# A nanobody against a PTS EIIB type-3 domain

An aspartate sits in an acidic surface loop of the target, a PTS EIIB type-3 domain-containing protein from the Terrabacteria group. With a nearby pair of helical lysines and the end of the chain, it formed the site for this series of nanobody (VHH) variants. All structures and binding outcomes were computed, not measured.

Target sequence: MKKILIVCSGGMSSAIVEKALKTEADKKGVELEASAVGSPQAQDAIENNDWDMILVAPQVRNRFDTFKGYADKKGITIENIPPRDYSPLGGPHLLKLIEES

Starting nanobody: QVQLVETGGGLVQPGGSLRLSCTASGFTSSLFYMRWVRQAPGKGLEWLSGILIESGETTYADSVKGRFTISRDNAKNTLYLQMNSLQPDDTAVYFCAARARRYDPRRGKYRLRDYWGQGTQVTVSS

Co-folded model of the target and the binder:
């Protein structure tokens, strides 16, 4: 079971990307949990939970180094989501990114 | 060959203390982060505390700050969790987990691997 945190700007697009990732994981028999938080909640979410990986949405990538600072203190992998993968069709590539990290 | 083994669980009265140990073996390279995570009956996993191996920097969940202390004996490859002021809602299975970098020849690079122990039961009850 992998626990994935998506840091986003908020709004409905994160729910769509979460669903696309979960659908692809289910299809391939990969057990994962995905959660999303907005940029203002990222510090608390990272510091107080055990994540296997953090994925940063394109809309908030200007804060990547800040989020990486929180993640590094806990040995958590953090990556930017390529803009092309932040879509309803991005599930397969996002899952590959998670599995390859 | 990689193995994490937790010991030190058991039954303790409220207000009591317990020290958990986790011995790591078979790690021939870059172990870099270890942590304690618990699972109470019917609940999800709750991260408690972690330590970066190289720097020794520790982090704690707000729920256990001031009561729990993580430490590591590098010579024995053993991670500890000192738990003080235990209460019934601390009852859980406690897991040790470690992150290590391992070379992946298929990708030609190091990848993060996560390793988990089998857990040790802690029961806080009168």
């Amino acid at each position: 079971m992998k626990k994935i945190l998506i840091v986003c700007s908020g709004g409905m697009s994160s729910a769509i990307v979460e669903k696309a990732l979960k659908t692809e994981a289910d299809k391939k028999g990969v057990e994962l949990e995905a959660s999303a938080v907005g940029s203002p909640q990222a510090q608390d979410a990272i510091e107080n939970n055990d994540w296997d990986m953090i994925l940063v949405a394109p809309q908030v990538r200007n804060r990547f180094d800040t989020f990486k600072g929180y993640a590094d203190k806990k040995g958590i992998t953090i990556e930017n989501i390529p803009p092309r993968d932040y879509s309803p069709l991005g599930g397969p590539h996002l899952l590959k990114l998670i599995e390859e990290s | 060959q990689v193995q994490l083994v937790e010991t030190g669980g058991g039954l303790v009265q409220p207000g009591g203390s317990l020290r958990l140990s986790c011995t790591a073996s078979g790690f021939t390279s870059s172990l870099f982060y270890m942590r304690w995570v618990r699972q109470a009956p019917g609940k999800g996993l709750e991260w408690l505390s972690g330590i970066l191996i190289e720097s020794g920097e520790t982090t704690y969940a707000d729920s256990v700050k001031g009561r729990f202390t993580i430490s590591r004996d590098n010579a024995k490859n053993t991670l500890y969790l000192q738990m003080n002021s235990l209460q019934p809602d601390d009852t859980a299975v406690y897991f040790c987990a470690a992150r290590a970098r391992r070379y992946d020849p298929r990708r030609g690079k190091y990848r993060l691997r996560d390793y988990w122990g089998q857990g040790t039961q802690v029961t806080v009850s009168s």

Numbering runs sequentially along each chain, without an antibody scheme. In the starting model that aspartate, Asp50, formed salt bridges with the binder's Arg35 in CDR1 and Arg99 in CDR3. The binder's Phe32, Tyr33, Leu52 and Glu57 covered the target's Lys73 to Gly75, while framework Trp47 lay across both the acidic loop and target Lys74. Each trial was compared with the parent sequence, meaning the best design up to that point.

## CDR3 at the target's C-terminus

The first trial set the leucine 112 to serine variant against the parent sequence, and its predicted binding was superior. This CDR3 leucine had shared a backbone hydrogen bond with target Ser101, whereas serine only grazed Thr77 and Ser101, so the contacts did not explain the gain. Ser112 was carried forward.

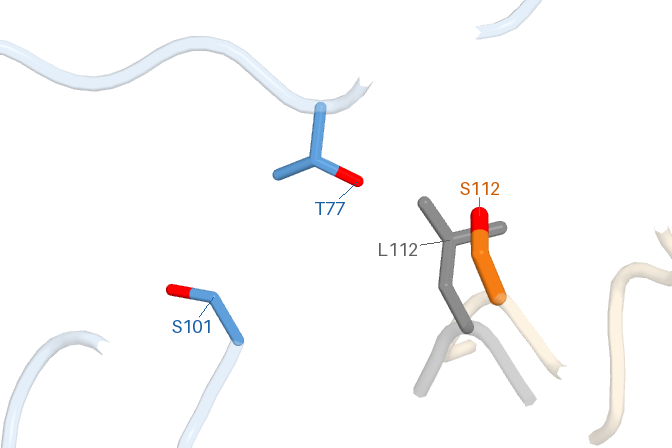
Leucine 112 to serine, with the old side chain gray, the new one orange, and target Thr77 and Ser101 blue. Each close-up shows one of several predicted models, with close polar atoms joined by dashes; the description keeps to bonds found in a majority of the models.

## CDR1 and CDR2 over the lysine pair

As far as predicted binding went, leucine 52 to arginine was severely detrimental. The CDR2 leucine had rested against target Lys73, and the variant could not be placed reliably on the target. A lysine offers a hydrocarbon stem but ends in a positive charge, so a long, cationic neighbour probably suited it poorly.

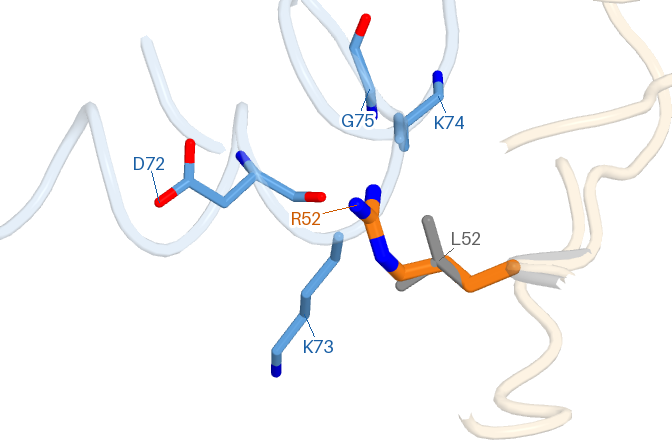
Leucine 52 to arginine, overlaid on the parent's pose beside target Asp72 to Gly75.

Tyrosine 33 to tryptophan, in CDR1, was computed to be unfavorable. Tyrosine had covered target Lys74 and Gly75, while the larger ring lay against Asp50 and Lys74. The binder gained contacts through Phe32, Arg107 and Arg111, but its Arg35, Trp47 and Glu57 lost their packing against target Asp50, Lys74 and Lys73, respectively. The extra bulk seemed to unsettle the neighbouring side chains.

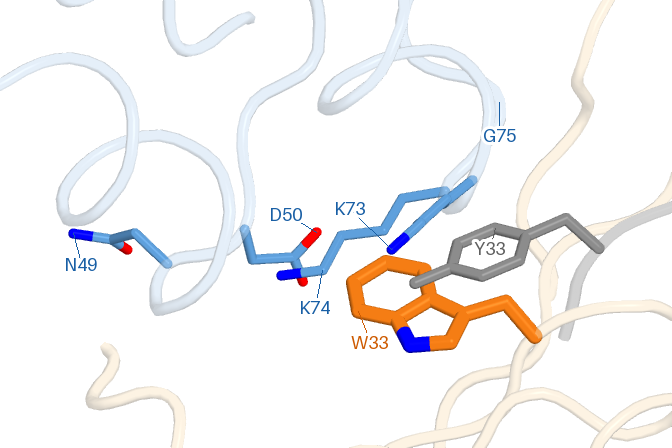
Tyrosine 33 to tryptophan, with target Asn49, Asp50 and Lys73 to Gly75.

Together, leucine 52 to glutamine and threonine 58 to alanine made the nanobody bind worse in the prediction. Glutamine stayed against target Lys73 and added a hydrogen bond to its backbone, but the binder's Tyr33 and Arg99 both lost contacts with target Gly75. Position 58, also in CDR2, had no consistent contact before or after. The new bond apparently did not offset the losses, although neither replacement was tested alone.

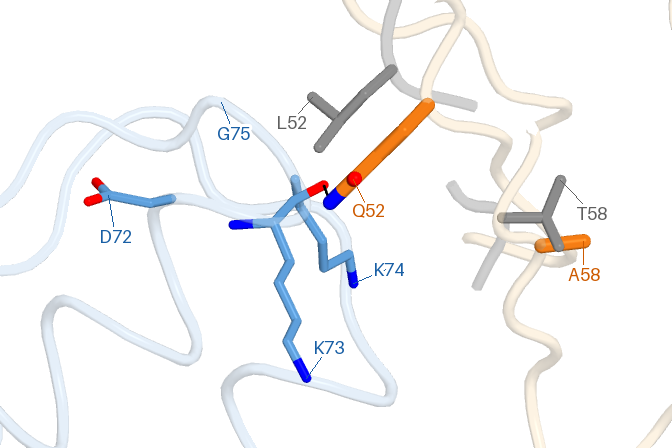
Leucine 52 to glutamine and threonine 58 to alanine, with target Asp72 to Gly75.

Against the parent sequence, threonine 59 to valine likely lost heavily on modelled binding. This CDR2 threonine had only brushed target Lys73 and Lys74, yet the variant gave no dependable complex. Such light contact did not account for the result. Valine is nearly the same size, so the hydroxyl may have supported the binder's local structure.

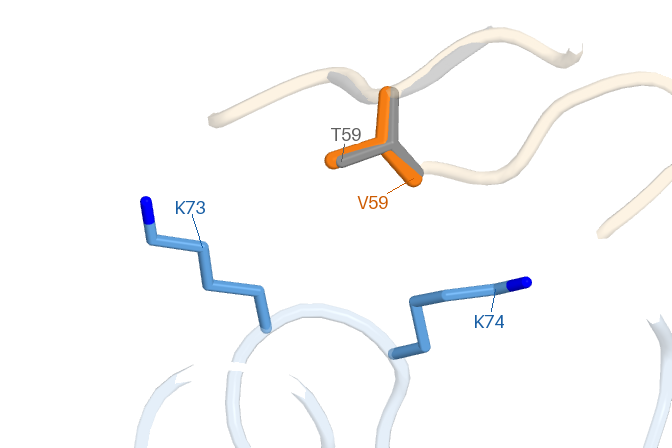
Threonine 59 to valine, overlaid on the parent's pose near target Lys73 and Lys74.

Leucine 52 to phenylalanine was a large loss for predicted binding. Where leucine had fitted against target Lys73, the aromatic variant found no convincing pose. Hydrophobicity alone was apparently insufficient, and the rigid ring may have been too broad.

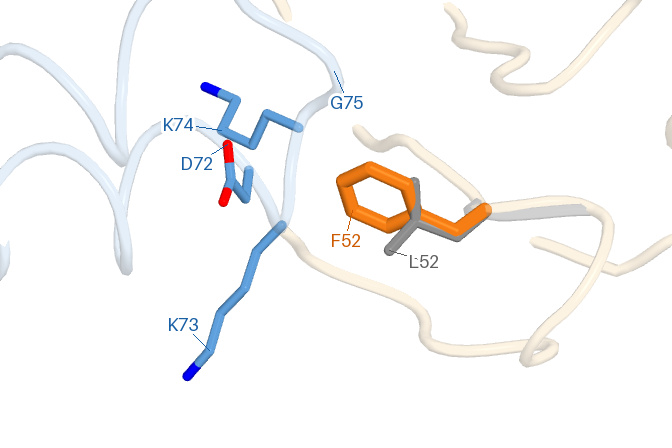
Leucine 52 to phenylalanine, overlaid on the parent's pose beside target Asp72 to Gly75.

## The acidic loop

A variant combining arginine 99 to asparagine with lysine 109 to asparagine was compared with the parent sequence, and its predicted binding was far inferior. Arg99 had made a salt bridge to target Asp52 and hydrogen bonds to the backbone of Trp51 and Gly75, while the binder's Lys109 had bonded to the backbone of target Glu100. No reliable pose remained. Removing two positive CDR3 charges from an acidic site was a plausible cause, but their shares could not be separated.

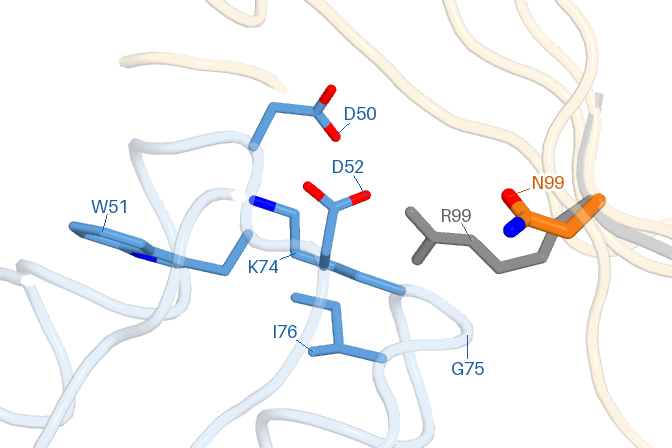
Arginine 99 to asparagine, overlaid on the parent's pose among target Asp50 to Asp52 and Lys74 to Ile76.

For modelled binding, arginine 35 to tyrosine was strongly detrimental. The arginine had both pressed against target Asp50 and paired with its charge, and the variant's placement was uncertain. A neutral phenol can pack, but it cannot replace a salt bridge, which probably explained the loss.

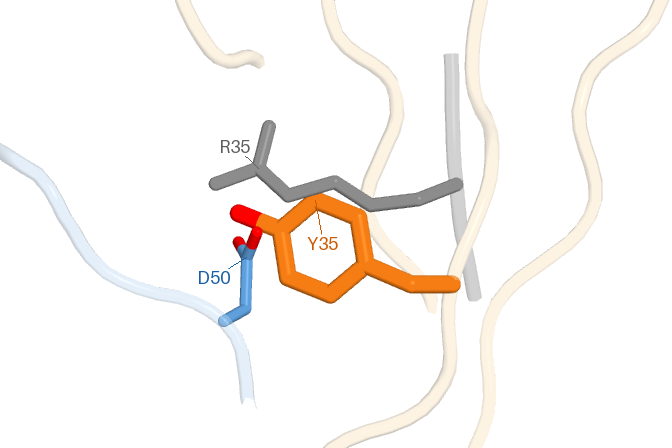
Arginine 35 to tyrosine, with target Asp50.

Arginine 99 to aspartate came out as highly unfavorable in the prediction. No credible complex replaced the one in which arginine had held target Asp52 and the nearby backbone. A carboxylate here would face two target aspartates and presumably be repelled.

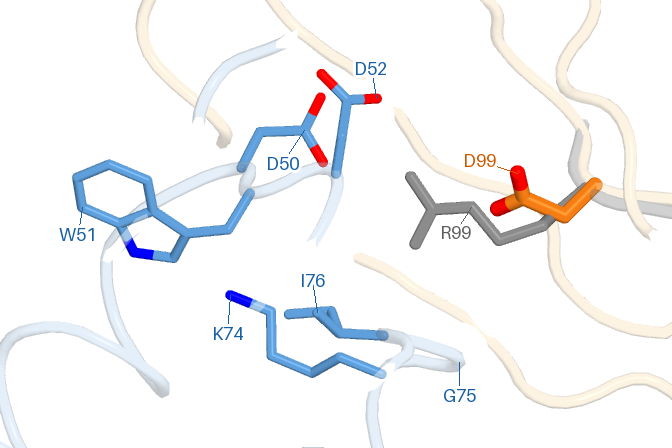
Arginine 99 to aspartate, overlaid on the parent's pose among target Asp50 to Asp52 and Lys74 to Ile76.

Arginine 99 to isoleucine was predicted to make the nanobody bind far worse, and it left the pose unresolved. Isoleucine brings no repelling charge, but its side chain can make neither the salt bridge nor the hydrogen bonds. Simply losing the arginine's interactions therefore seemed costly enough.

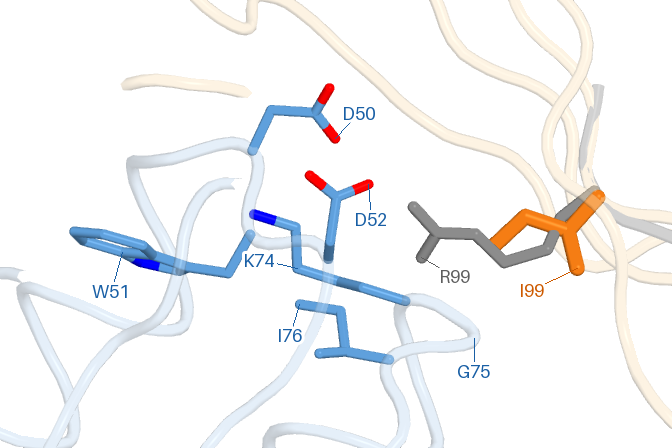
Arginine 99 to isoleucine, overlaid on the parent's pose among target Asp50 to Asp52 and Lys74 to Ile76.

## From the lysine pair to the terminal helix

Tyrosine 33 to aspartate likely lost to the parent sequence by a wide margin on computed binding. The ring had lain over target Lys74 and Gly75, and without it no trustworthy pose emerged. An acid might seem a natural partner for lysine, but aspartate offers little packing surface and may have come too near target Asp50.

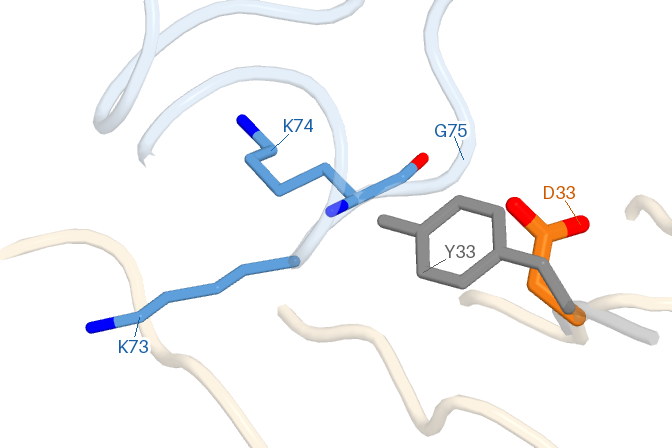
Tyrosine 33 to aspartate, overlaid on the parent's pose beside target Lys73 to Gly75.

Leucine 52 to glutamine with lysine 109 to asparagine was a large loss for predicted binding. The original residues had touched target Lys73 and the Glu100 backbone, respectively, and the variant could not be positioned with confidence. Gln52 had retained a pose when paired with Ala58, which suggested that the binder's Lys109 mattered, though no trial isolated it.

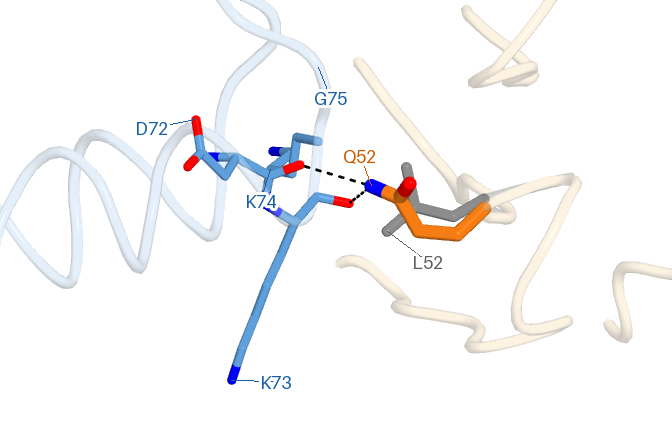
Leucine 52 to glutamine, with target Asp72 to Gly75.

When the arginine 107 to tyrosine variant was set against the parent sequence, its predicted binding proved superior. Both side chains at this CDR3 position leaned on target Glu100. Arginine had made no salt bridge there, so its charge may have been dispensable, and the flat ring perhaps covered the glutamate's stem better. Tyr107 joined Ser112 in the parent sequence.

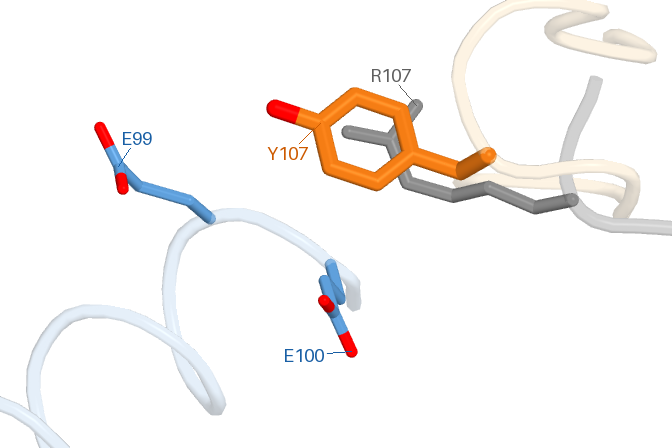
Arginine 107 to tyrosine, with target Glu99 and Glu100.

## Around the target's Gly75

Tyrosine 33 to aspartate, tried on this new parent sequence, was severely detrimental to predicted binding. The ring's contacts with target Lys74 and Gly75 again gave way to an uncertain pose. The change in CDR3 had apparently not relieved the need for packing here.

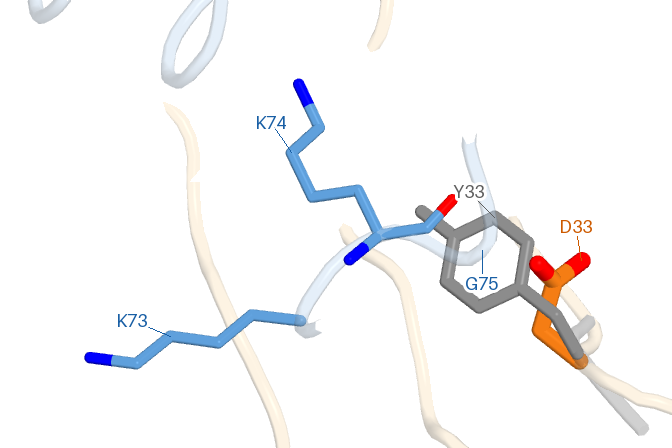
Tyrosine 33 to aspartate, overlaid on the updated parent's pose beside target Lys73 to Gly75.

Leucine 52 to threonine was computed to be very unfavorable. The shorter side chain scarcely reached target Lys73, against which leucine had packed. The binder's Tyr33 also came away from target Gly75, and its Asp62 lost a backbone hydrogen bond to target Asn48. Leucine's reach may thus have helped seat the wider interface.

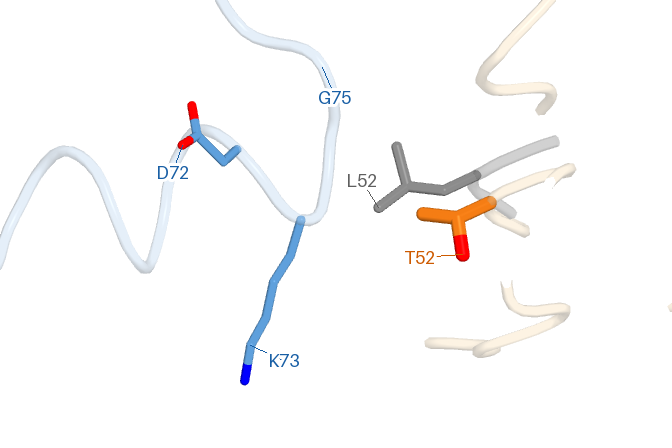
Leucine 52 to threonine, with target Asp72, Lys73 and Gly75.

Arginine 99 to leucine made the modelled binding far worse. In this parent sequence, arginine had bridged both target Asp50 and Asp52 and donated hydrogen bonds to the backbone of Trp51, Lys74 and Gly75. The leucine variant had no reliable placement, consistent with a site that needed a charged hydrogen-bond donor.

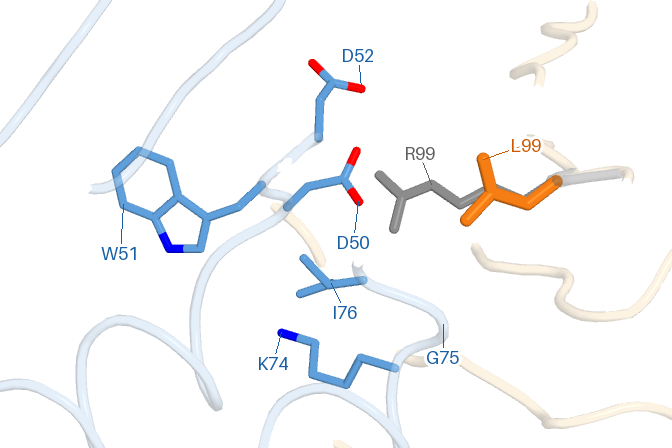
Arginine 99 to leucine, overlaid on the parent's pose among target Asp50 to Asp52 and Lys74 to Ile76.

Against the parent sequence, leucine 52 to glutamate likely lost badly on predicted binding. Glutamate could in principle pair with target Lys73, but no convincing complex formed. An exposed salt bridge is often worth little, and probably could not substitute for leucine's nonpolar fit against that lysine.

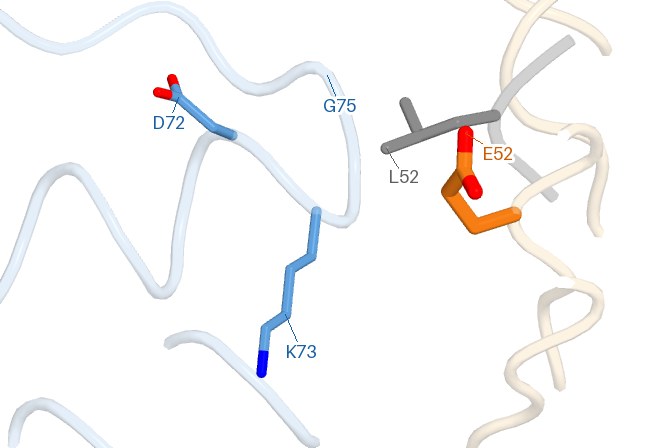
Leucine 52 to glutamate, with target Asp72, Lys73 and Gly75.

## CDR3 between the target's chain ends

Arginine 111 to glutamine together with serine 112 to valine was a gain for predicted binding. Arg111 had bonded to the backbone of target Glu99 and rested on Glu100 and Ser101, but sat near the like charge of target Lys2. Glutamine kept the packing, bonded to the Glu100 backbone instead, and removed that charge conflict. Valine, like serine, only skimmed target Thr77 and Ser101. Relief of repulsion was a plausible explanation, although neither replacement could be credited alone. Both were kept.

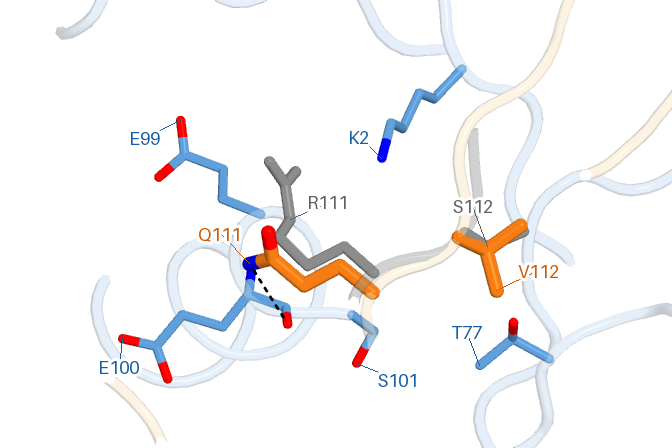
Arginine 111 to glutamine and serine 112 to valine, with target Lys2, Thr77 and Glu99 to Ser101.

## The whole interface

The best design overall differed from the start by arginine 107 to tyrosine, arginine 111 to glutamine and leucine 112 to valine, all in CDR3. Its predicted binding was far better than the starting nanobody's, and its interface was modelled with confidence.

Final nanobody: QVQLVETGGGLVQPGGSLRLSCTASGFTSSLFYMRWVRQAPGKGLEWLSGILIESGETTYADSVKGRFTISRDNAKNTLYLQMNSLQPDDTAVYFCAARARRYDPRYGKYQVRDYWGQGTQVTVSS

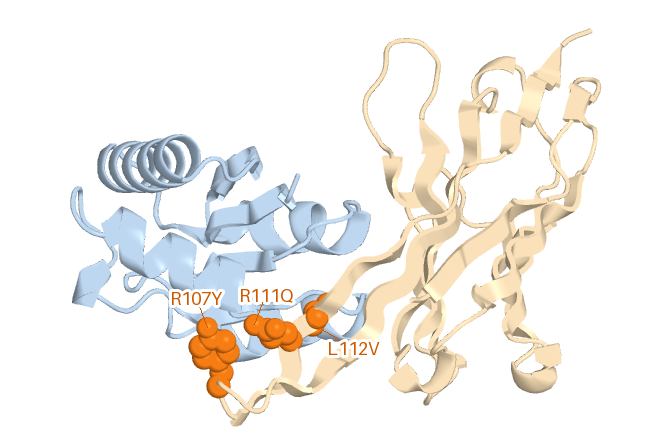
The final complex, with the target pale blue, the binder pale orange and the side chains that differ from the start as orange spheres.

The predictions favored a binder that met the target's Asp50 and Asp52 with arginines at positions 35 and 99, the latter also gripping the target's backbone. Over the target's Lys73 to Gly75 they favored closely matched shapes, with tyrosine at binder position 33, leucine at 52 and threonine nearby at 59. The binder's Phe32, Trp47 and Glu57 added packing but were never varied, nor were its Asp62 and Asp114, which remained near the like charges of target Asp44 and Asp52.

At the target's C-terminus, the models preferred a binder with a tyrosine ring at 107 and neutral glutamine at 111 alongside valine at 112, while Lys109 was retained and finally formed a salt bridge with target Glu100. They argued against removing either central arginine, enlarging the ring at 33 or exchanging it for an acid, losing the hydroxyl at 59, and placing a charged, polar or aromatic side chain at 52.